# Mutating an antibody Fv against flagellin

The target was flagellin from Eubacteriales, possibly just one domain of it: MAYRDMNGNITINENAANADIKRLCAAKQYLVDSENAINSLIKQAADGQGETATAVVEKANELKMQIEKLISALENTEDYISRTVAKYKRIDKEVTESIINSTRIFGDEINGGN

The starting Fv, with each chain numbered sequentially, was: VH: QVQLTESGPGLVAPSQSLSITCTVSGFSLTSSDVHWVRQPPGKGLEWLVVIYFDGDTSYNSALKSRLSISKDNSKSQVFLKMNSLQTDDTAMYYCARDRVLAYWGQGTTLTVSS VL: DIELTQSPATLSVTPGDSVSLSCRASQSLLGYRHWYQQKSHESPRLLIKYYNVLQSGIPSRFSGSGSGTDFTLSINSVETEDFGMYFCQQRDGLILTFGGGTKLEIK

Co-folded model of the target and the binder:
């Protein structure tokens, strides 16, 4: 997460971002395990016969689709965190380079005795 | 039904630029990510770039200086451009949908030759 | 960036054999391994997502397993339509990396 430190500088806390990503991955693992369980249920129900087995398969497929949407939402959040960290790192580098260039220009004027 | 279709120039001279288009149907570019992947003849798959649903991008770091990706959501088109082509850029170029690449186009062949 | 090493590079088998294809990552990452099949003159096809979830429409003779840096695609009783190339893939933060592939061919 980005925050302003005691000096007023914008700082990226990579450790906090990595911890958030790890928590999202853990949540995603529960959903992945649930999708596998639903696949097993669909396989077992497809071996059954009649309208009840058909209805179970249809409902299981609907639930599977909802689980896949939740996994996608977690991955979107993971990607957003990762992209946000990368963007703040790039901005921080650009600000540093701008300061260095300004310092060089200022130093040249002093050293040149104008 | 989800469909992706690549189109490109087929043959391009060295040092020129590639421009290829992925036209999609069955989904919205505002709700899915689109990737470009290439495969040189007889070789493996190389991921190139993604454009996210919100328009952000991530590039293969080795090729970033030569690649750009953009899209037109209203036309359902994703555009890949690659500059400074060399003969080793000869490959099949695919577009594919989402984080788990479940949907692929048929590919378009690019040959870079004098 | 991580490297994905697939072994063996070529696997020659008779239909009916059971086989395992290996994919090893250079680092242990939080990301998942996915598996793709590519037959001659075709686009890749997703087989296994999240290292062990079978994609819809894929025969149950395919399965995925593994942990840490070592992942395996297993084919129980290879059929003639299974011959072709197999690629593993992992997401490494914002980028995707493919393994070099394993060719499954008839003995």
């Amino acid at each position: 997460m980005a925050y302003r430190d005691m000096n007023g500088n914008i700082t990226i806390n990579e450790n906090a971002a990595n911890a958030d990503i790890k928590r999202l991955c853990a949540a995603k693992q529960y959903l992945v395990d649930s999708e596998n369980a639903i696949n097993s249920l669909i396989k077992q129900a497809a071996d059954g016969q009649g309208e009840t087995a058909t209805a179970v398969v249809e409902k299981a497929n609907e639930l599977k689709m909802q689980i896949e949407k939740l996994i996608s939402a977690l991955e979107n959040t993971e990607d957003y965190i990762s992209r946000t960290v990368a963007k703040y790192k790039r901005i921080d580098k650009e600000v540093t380079e701008s300061i260095i260039n300004s310092t060089r220009i200022f130093g040249d004027e002093i050293n040149g005795g104008n | 039904q989800v469909q992706l279709t690549e189109s490109g120039p087929g043959l391009v001279a060295p040092s020129q630029s590639l421009s290829i288009t992925c036209t999609v149907s069955g989904f919205s570019l505002t709700s899915s990510d689109v990737h470009w992947v290439r495969q040189p003849p007889g070789k493996g798959l190389e991921w190139l770039v993604v454009i996210y649903f919100d328009g952000d991008t991530s590039y293969n770091s080795a090729l970033k200086s030569r690649l750009s990706i953009s899209k037109d959501n209203s036309k359902s088109q994703v555009f890949l451009k690659m500059n400074s082509l060399q003969t080793d850029d000869t490959a099949m170029y695919y577009c594919a949908r989402d984080r788990v690449l479940a949907y692929w186009g048929q590919g378009t062949t690019l040959t870079v030759s004098s | 960036d991580i490297e994905l090493t697939q072994s063996p590079a070529t696997l020659s088998v008779t239909p009916g054999d059971s086989v395992s294809l290996s994919c090893r990552a250079s680092q242990s990452l939080l990301g998942y391994r996915h598996w793709y099949q590519q037959k001659s003159h075709e686009s890749p096809r997703l087989l296994i997502k999240y290292y062990n979830v079978l994609q819809s429409g894929i025969p149950s003779r395919f399965s995925g397993s593994g942990s840490g840096t070592d992942f395996t695609l297993s084919i129980n009783s290879v059929e003639t339509e299974d011959f072709g190339m197999y690629f593993c893939q992992q997401r490494d933060g914002l980028i995707l990396t493919f393994g070099g592939g394993t060719k499954l061919e008839i003995k």

All structures and binding outcomes here are computed predictions, and none came from an assay.

## Heavy-chain Tyr52 to Gln

Tyr52, in CDR-H2, packed against the target's Arg83. Carrying Gln here, the binder was predicted to attach far less firmly than the starting design, which remained the reference. The mutant could not be placed reliably on the target. An aromatic ring offers arginine a broad face to lie against, and glutamine probably could not replace it.

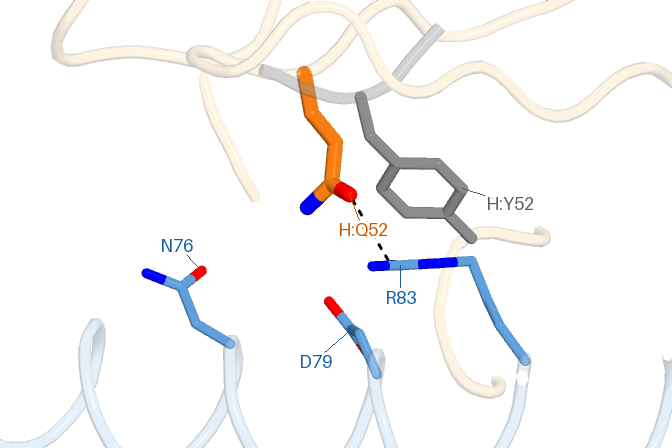
Heavy-chain Tyr52 to Gln near target Asn76, Asp79 and Arg83, with the old side chain gray, the new one orange and target residues blue. In every panel, a dashed line is a polar contact in that particular model; some don't hold up in repeat predictions, and the text doesn't count them.

## Light-chain Val53 to Phe

Val53, in CDR-L2, rested against the target's Glu35. In the Phe mutant, the predicted interaction was greatly weakened, so valine stayed. The ring still touched Glu35, but light-chain Lys49 lost its salt bridge to that residue, light-chain Ser56 lost its hydrogen bond to target Lys64, and heavy-chain Arg99 stopped packing on target Asn76. Such scattered losses suggested that the extra bulk had shifted the whole binder.

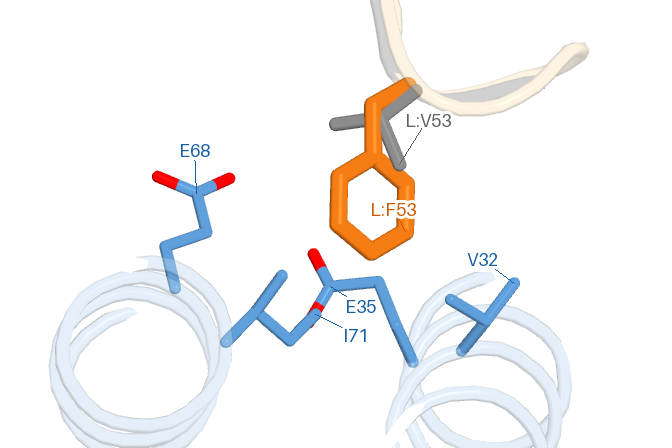
Light-chain Val53 to Phe near target Val32, Glu35, Glu68 and Ile71, with the old binder laid onto the new pose.

## Heavy-chain Arg99 to His

Arg99, in CDR-H3, lay against target Glu75 and Asn76, hydrogen-bonded to Asn76 and formed a salt bridge with Asp79. Introducing histidine improved the predicted affinity, and this mutant became the reference.

His99 kept the Glu75 and Asn76 contacts, added packing on target Ser72 and traded the salt bridge for a hydrogen bond to Asp79. The backbone of light-chain Leu54 also gained a hydrogen bond to target Asn39. A compact polar ring may have seated better against this helix than a long, flexible arginine.

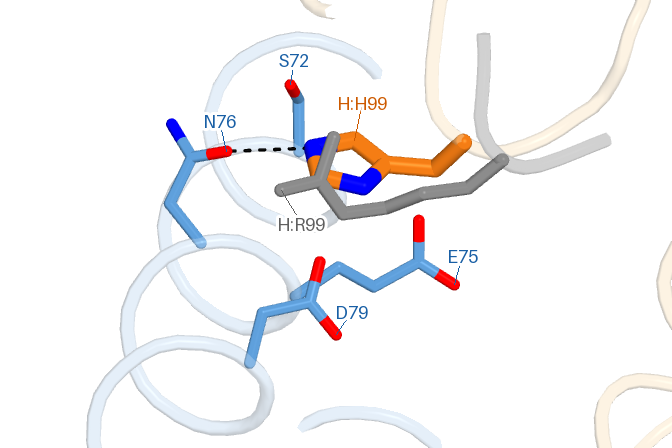
Heavy-chain Arg99 to His with target Ser72, Glu75, Asn76 and Asp79.

## Heavy-chain Val34 to Ile

Val34, in CDR-H1, had no lasting contact with the target. Predicted binding after the mutation was essentially unchanged, and it was not kept. Isoleucine made no steady contact either, so the extra carbon presumably mattered little.

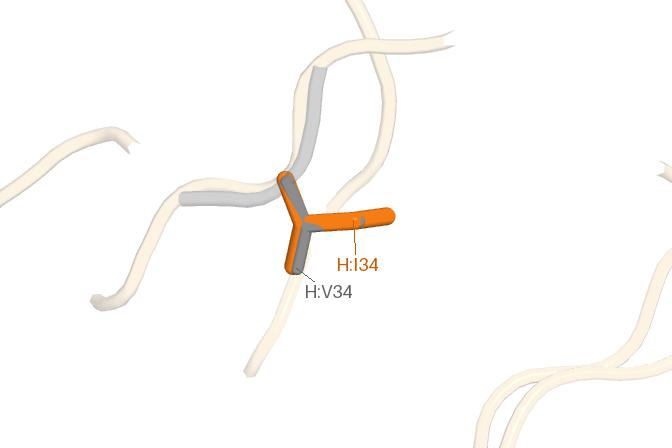
Heavy-chain Val34 to Ile, with no target residue close enough to draw.

## Heavy-chain Asp33 to Trp

Asp33, in CDR-H1, sat close to the target's Asp79, a pairing of like charges. Following the mutation, the target was predicted to be bound worse than by the reference, which stood. Trp33 packed on Asp79 and hydrogen-bonded to target Asn76, but heavy-chain His99 lost its hydrogen bond to Asp79. Disturbing that neighbor may have cost more than removing the repulsion gained.

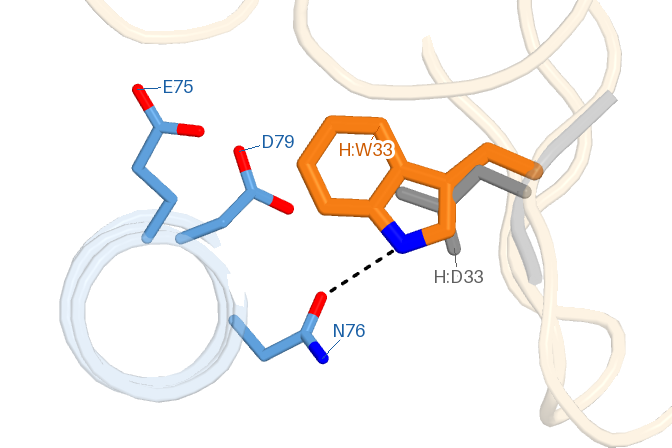
Heavy-chain Asp33 to Trp with target Glu75, Asn76 and Asp79.

## Light-chain Leu54 to Lys

Leu54, in CDR-L2, hydrogen-bonded to target Asn39 through its backbone. Lysine appeared to impair predicted binding severely and was dropped. Lys54 only grazed Asn39. Since lysine has the same backbone atoms, the leucine side chain may have been holding the loop in position.

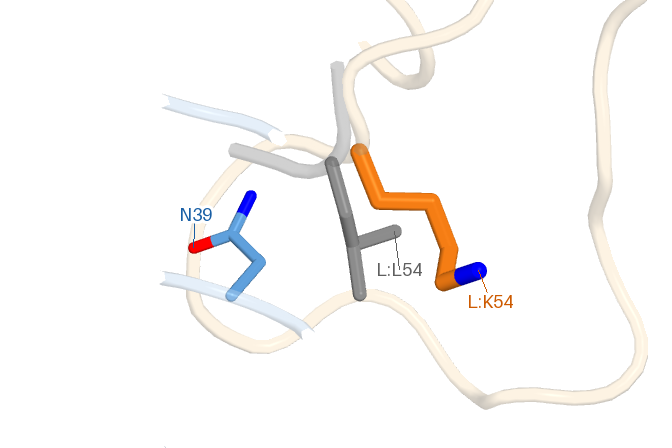
Light-chain Leu54 to Lys beside target Asn39.

## Heavy-chain Phe53 to Tyr

Phe53, in CDR-H2, packed against target Asn76. Carrying tyrosine, the binder was expected to attach about as firmly as the reference, so Phe stayed. The new ring made the same contact, and its hydroxyl apparently found no partner on the target.

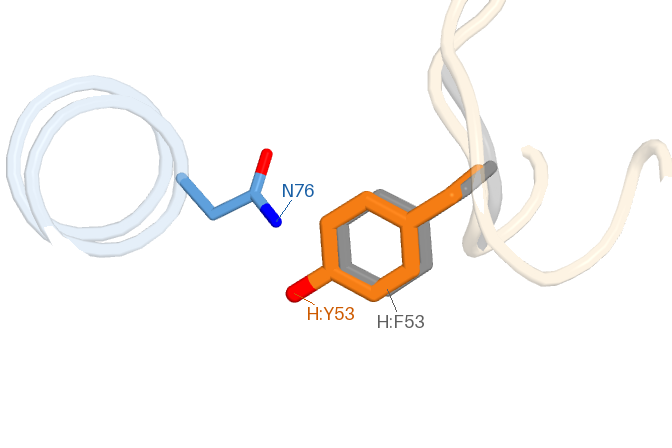
Heavy-chain Phe53 to Tyr beside target Asn76.

## Light-chain Lys49 to Ser

Lys49, a framework residue, formed salt bridges with target Glu35 and Glu68. In the Ser mutant, the modelled interaction was much weaker, and lysine was retained. No trustworthy pose emerged. Serine is short and uncharged, so it likely left both glutamates without their positive partner.

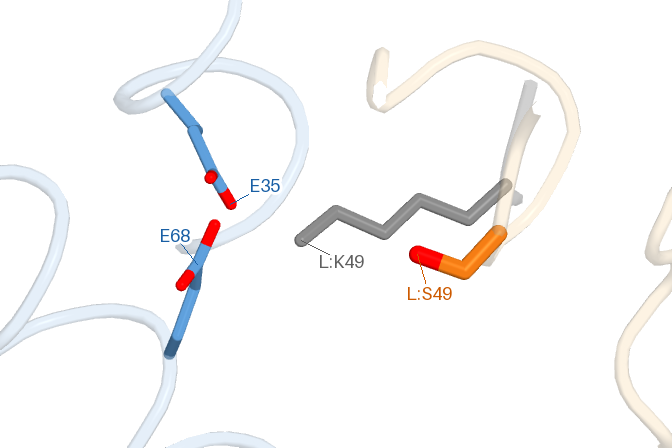
Light-chain Lys49 to Ser with target Glu35 and Glu68.

## Light-chain Tyr32 to Asn

Tyr32, in CDR-L1, packed on target Lys28 and hydrogen-bonded to Gln29. Introducing asparagine roughly conserved the predicted affinity, and the reference stayed. Asn32 hydrogen-bonded to target Lys28 and Glu75 instead, which plausibly made up for the lost ring.

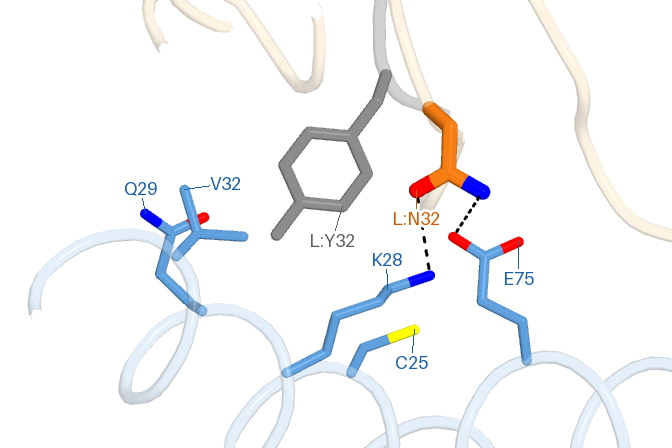
Light-chain Tyr32 to Asn with target Cys25, Lys28, Gln29, Val32 and Glu75.

## Light-chain Tyr32 to Asp

This mutation replaced the same tyrosine, which contacted target Lys28 and Gln29. Computed binding afterward was about level with the reference, so Tyr stayed. Asp32 formed a salt bridge with Lys28 but sat near the like charge of target Glu75. These effects may have cancelled, or the position may simply have contributed little.

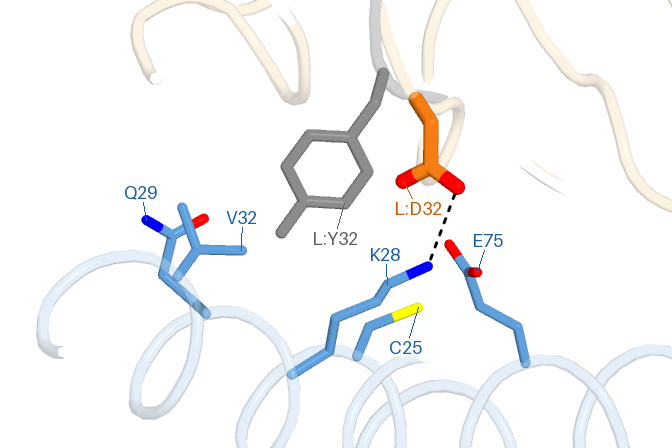
Light-chain Tyr32 to Asp with target Cys25, Lys28, Gln29, Val32 and Glu75.

## Light-chain Tyr50 to Phe

Tyr50, in CDR-L2, packed against target Val32, Ile71 and Glu75 and hydrogen-bonded to Glu75. Following the mutation, the target was predicted to be bound far worse than by the reference, which kept its tyrosine. Phe50 preserved the packing but lost the hydrogen bond, and heavy-chain His99 came away from target Ser72. Only a hydroxyl had been removed, so its bond to Glu75 was probably an important anchor.

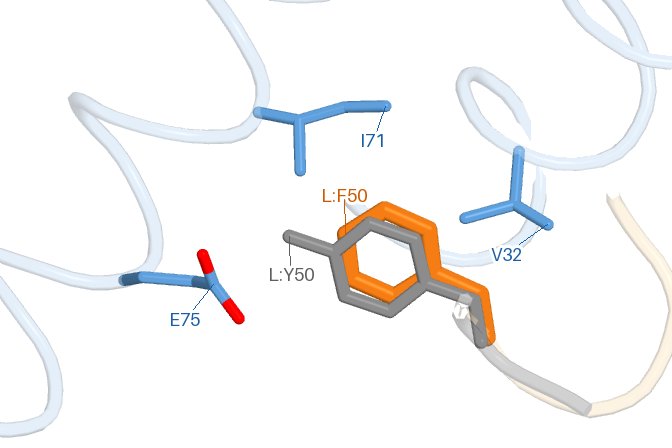
Light-chain Tyr50 to Phe with target Val32, Ile71 and Glu75.

## Light-chain Leu30 to Ser

Leu30, in CDR-L1, touched target Cys25. Serine appeared to have no real effect on predicted binding and was not carried forward. Ser30 made no persistent contact, suggesting that the packing on Cys25 was dispensable.

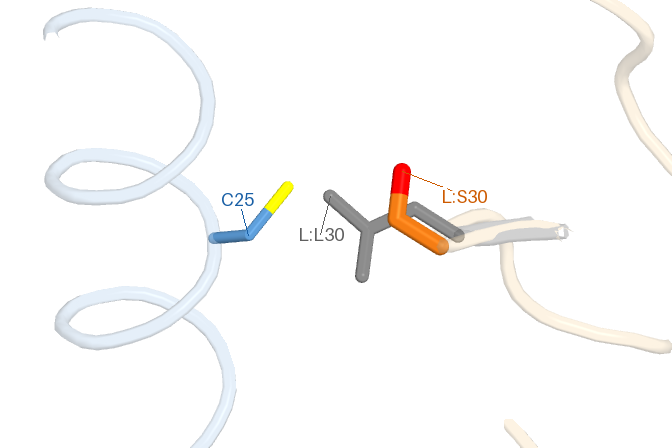
Light-chain Leu30 to Ser near target Cys25.

## Light-chain Tyr50 to Leu

This mutation replaced the tyrosine that lay on target Val32 and Ile71 and bonded to Glu75. Carrying leucine, the binder was predicted to attach far less firmly, and the reference stood. Its position on the target was left uncertain. Leucine lacks both ring and hydroxyl, and together with the Phe mutant this suggested that hydrophobicity alone was not enough.

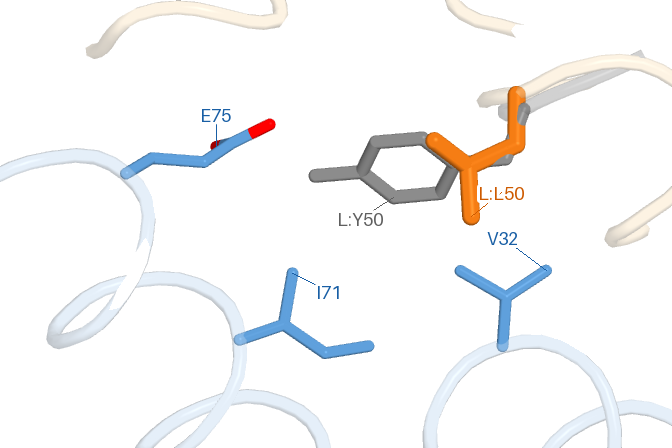
Light-chain Tyr50 to Leu near target Val32, Ile71 and Glu75, with the mutant laid onto the earlier design's pose.

## Light-chain Tyr51 to Ser

Tyr51, in CDR-L2, made no steady contact with the target. In the Ser mutant, the predicted interaction was strengthened, and it became the reference, with heavy-chain His99 retained. Ser51 made no steady contact either, so contacts did not explain the gain. A smaller side chain might have let the surrounding loop settle better.

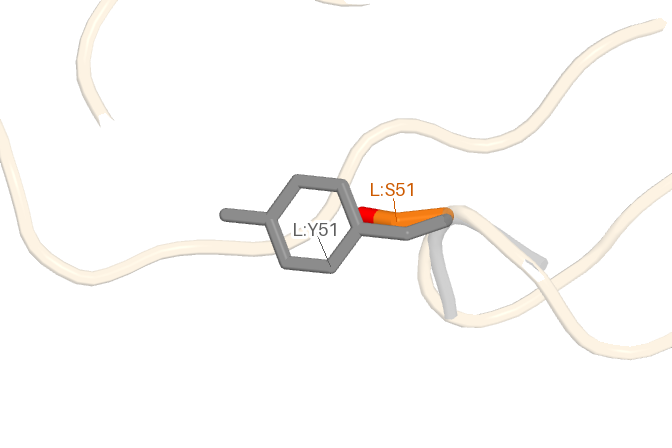
Light-chain Tyr51 to Ser, with no target residue close enough to draw.

## Light-chain Arg91 to Lys

Arg91, in CDR-L3, formed a salt bridge with target Asp79. Introducing lysine left the predicted affinity about the same, so arginine stayed. Lys91 paired with both Asp79 and Glu75, and heavy-chain His99 gained a hydrogen bond to target Ser72. The added contacts brought no clear benefit, perhaps because either positive side chain served this acidic patch.

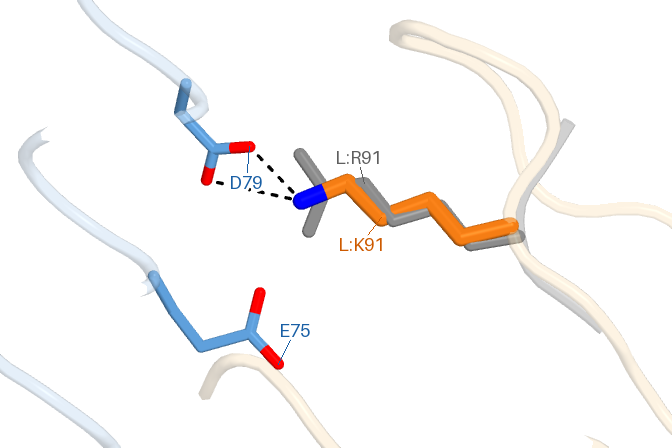
Light-chain Arg91 to Lys with target Glu75 and Asp79.

## The final design and what the target wants

The best design combined heavy-chain Arg99 to His with light-chain Tyr51 to Ser. It had a confidently modelled interface and was predicted to bind far better than the start.

Its sequence was: VH: QVQLTESGPGLVAPSQSLSITCTVSGFSLTSSDVHWVRQPPGKGLEWLVVIYFDGDTSYNSALKSRLSISKDNSKSQVFLKMNSLQTDDTAMYYCARDHVLAYWGQGTTLTVSS VL: DIELTQSPATLSVTPGDSVSLSCRASQSLLGYRHWYQQKSHESPRLLIKYSNVLQSGIPSRFSGSGSGTDFTLSINSVETEDFGMYFCQQRDGLILTFGGGTKLEIK

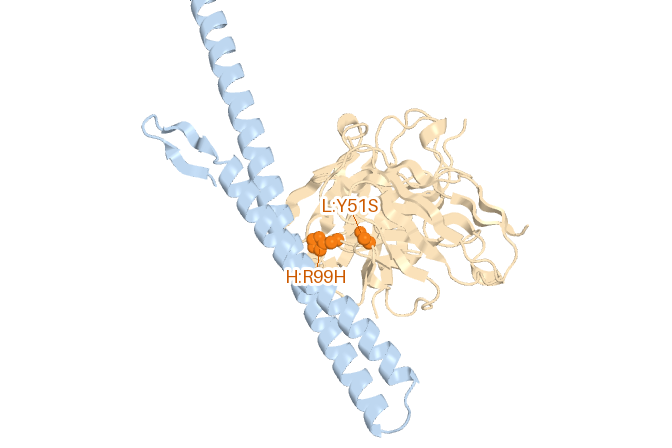
The final complex, with the target pale blue, the binder pale orange and the side chains that differ from the start as orange spheres.

On the light chain, the predictions favored a positive Lys49 between target Glu35 and Glu68, and Tyr50 with its ring on target Val32 and Ile71 and its hydroxyl bonded to Glu75. Nearby they preferred a small Ser51, a compact Val53 and a hydrophobic Leu54. Either Arg or Lys suited light-chain position 91, facing target Asp79.

On the heavy chain, they favored an aromatic Tyr52 against target Arg83 and a compact, hydrogen-bonding His99 at target Asn76 and Asp79. Heavy-chain Asp54 and Asp56 also paired with Arg83, though neither was mutated. Light-chain positions 30 and 32 and heavy-chain positions 34 and 53 tolerated the mutations tried.

The predictions argued against bulky rings at light-chain 53 or heavy-chain 33, lysine at light-chain 54, and removing the charge of light-chain Lys49, the hydroxyl of light-chain Tyr50 or the ring of heavy-chain Tyr52.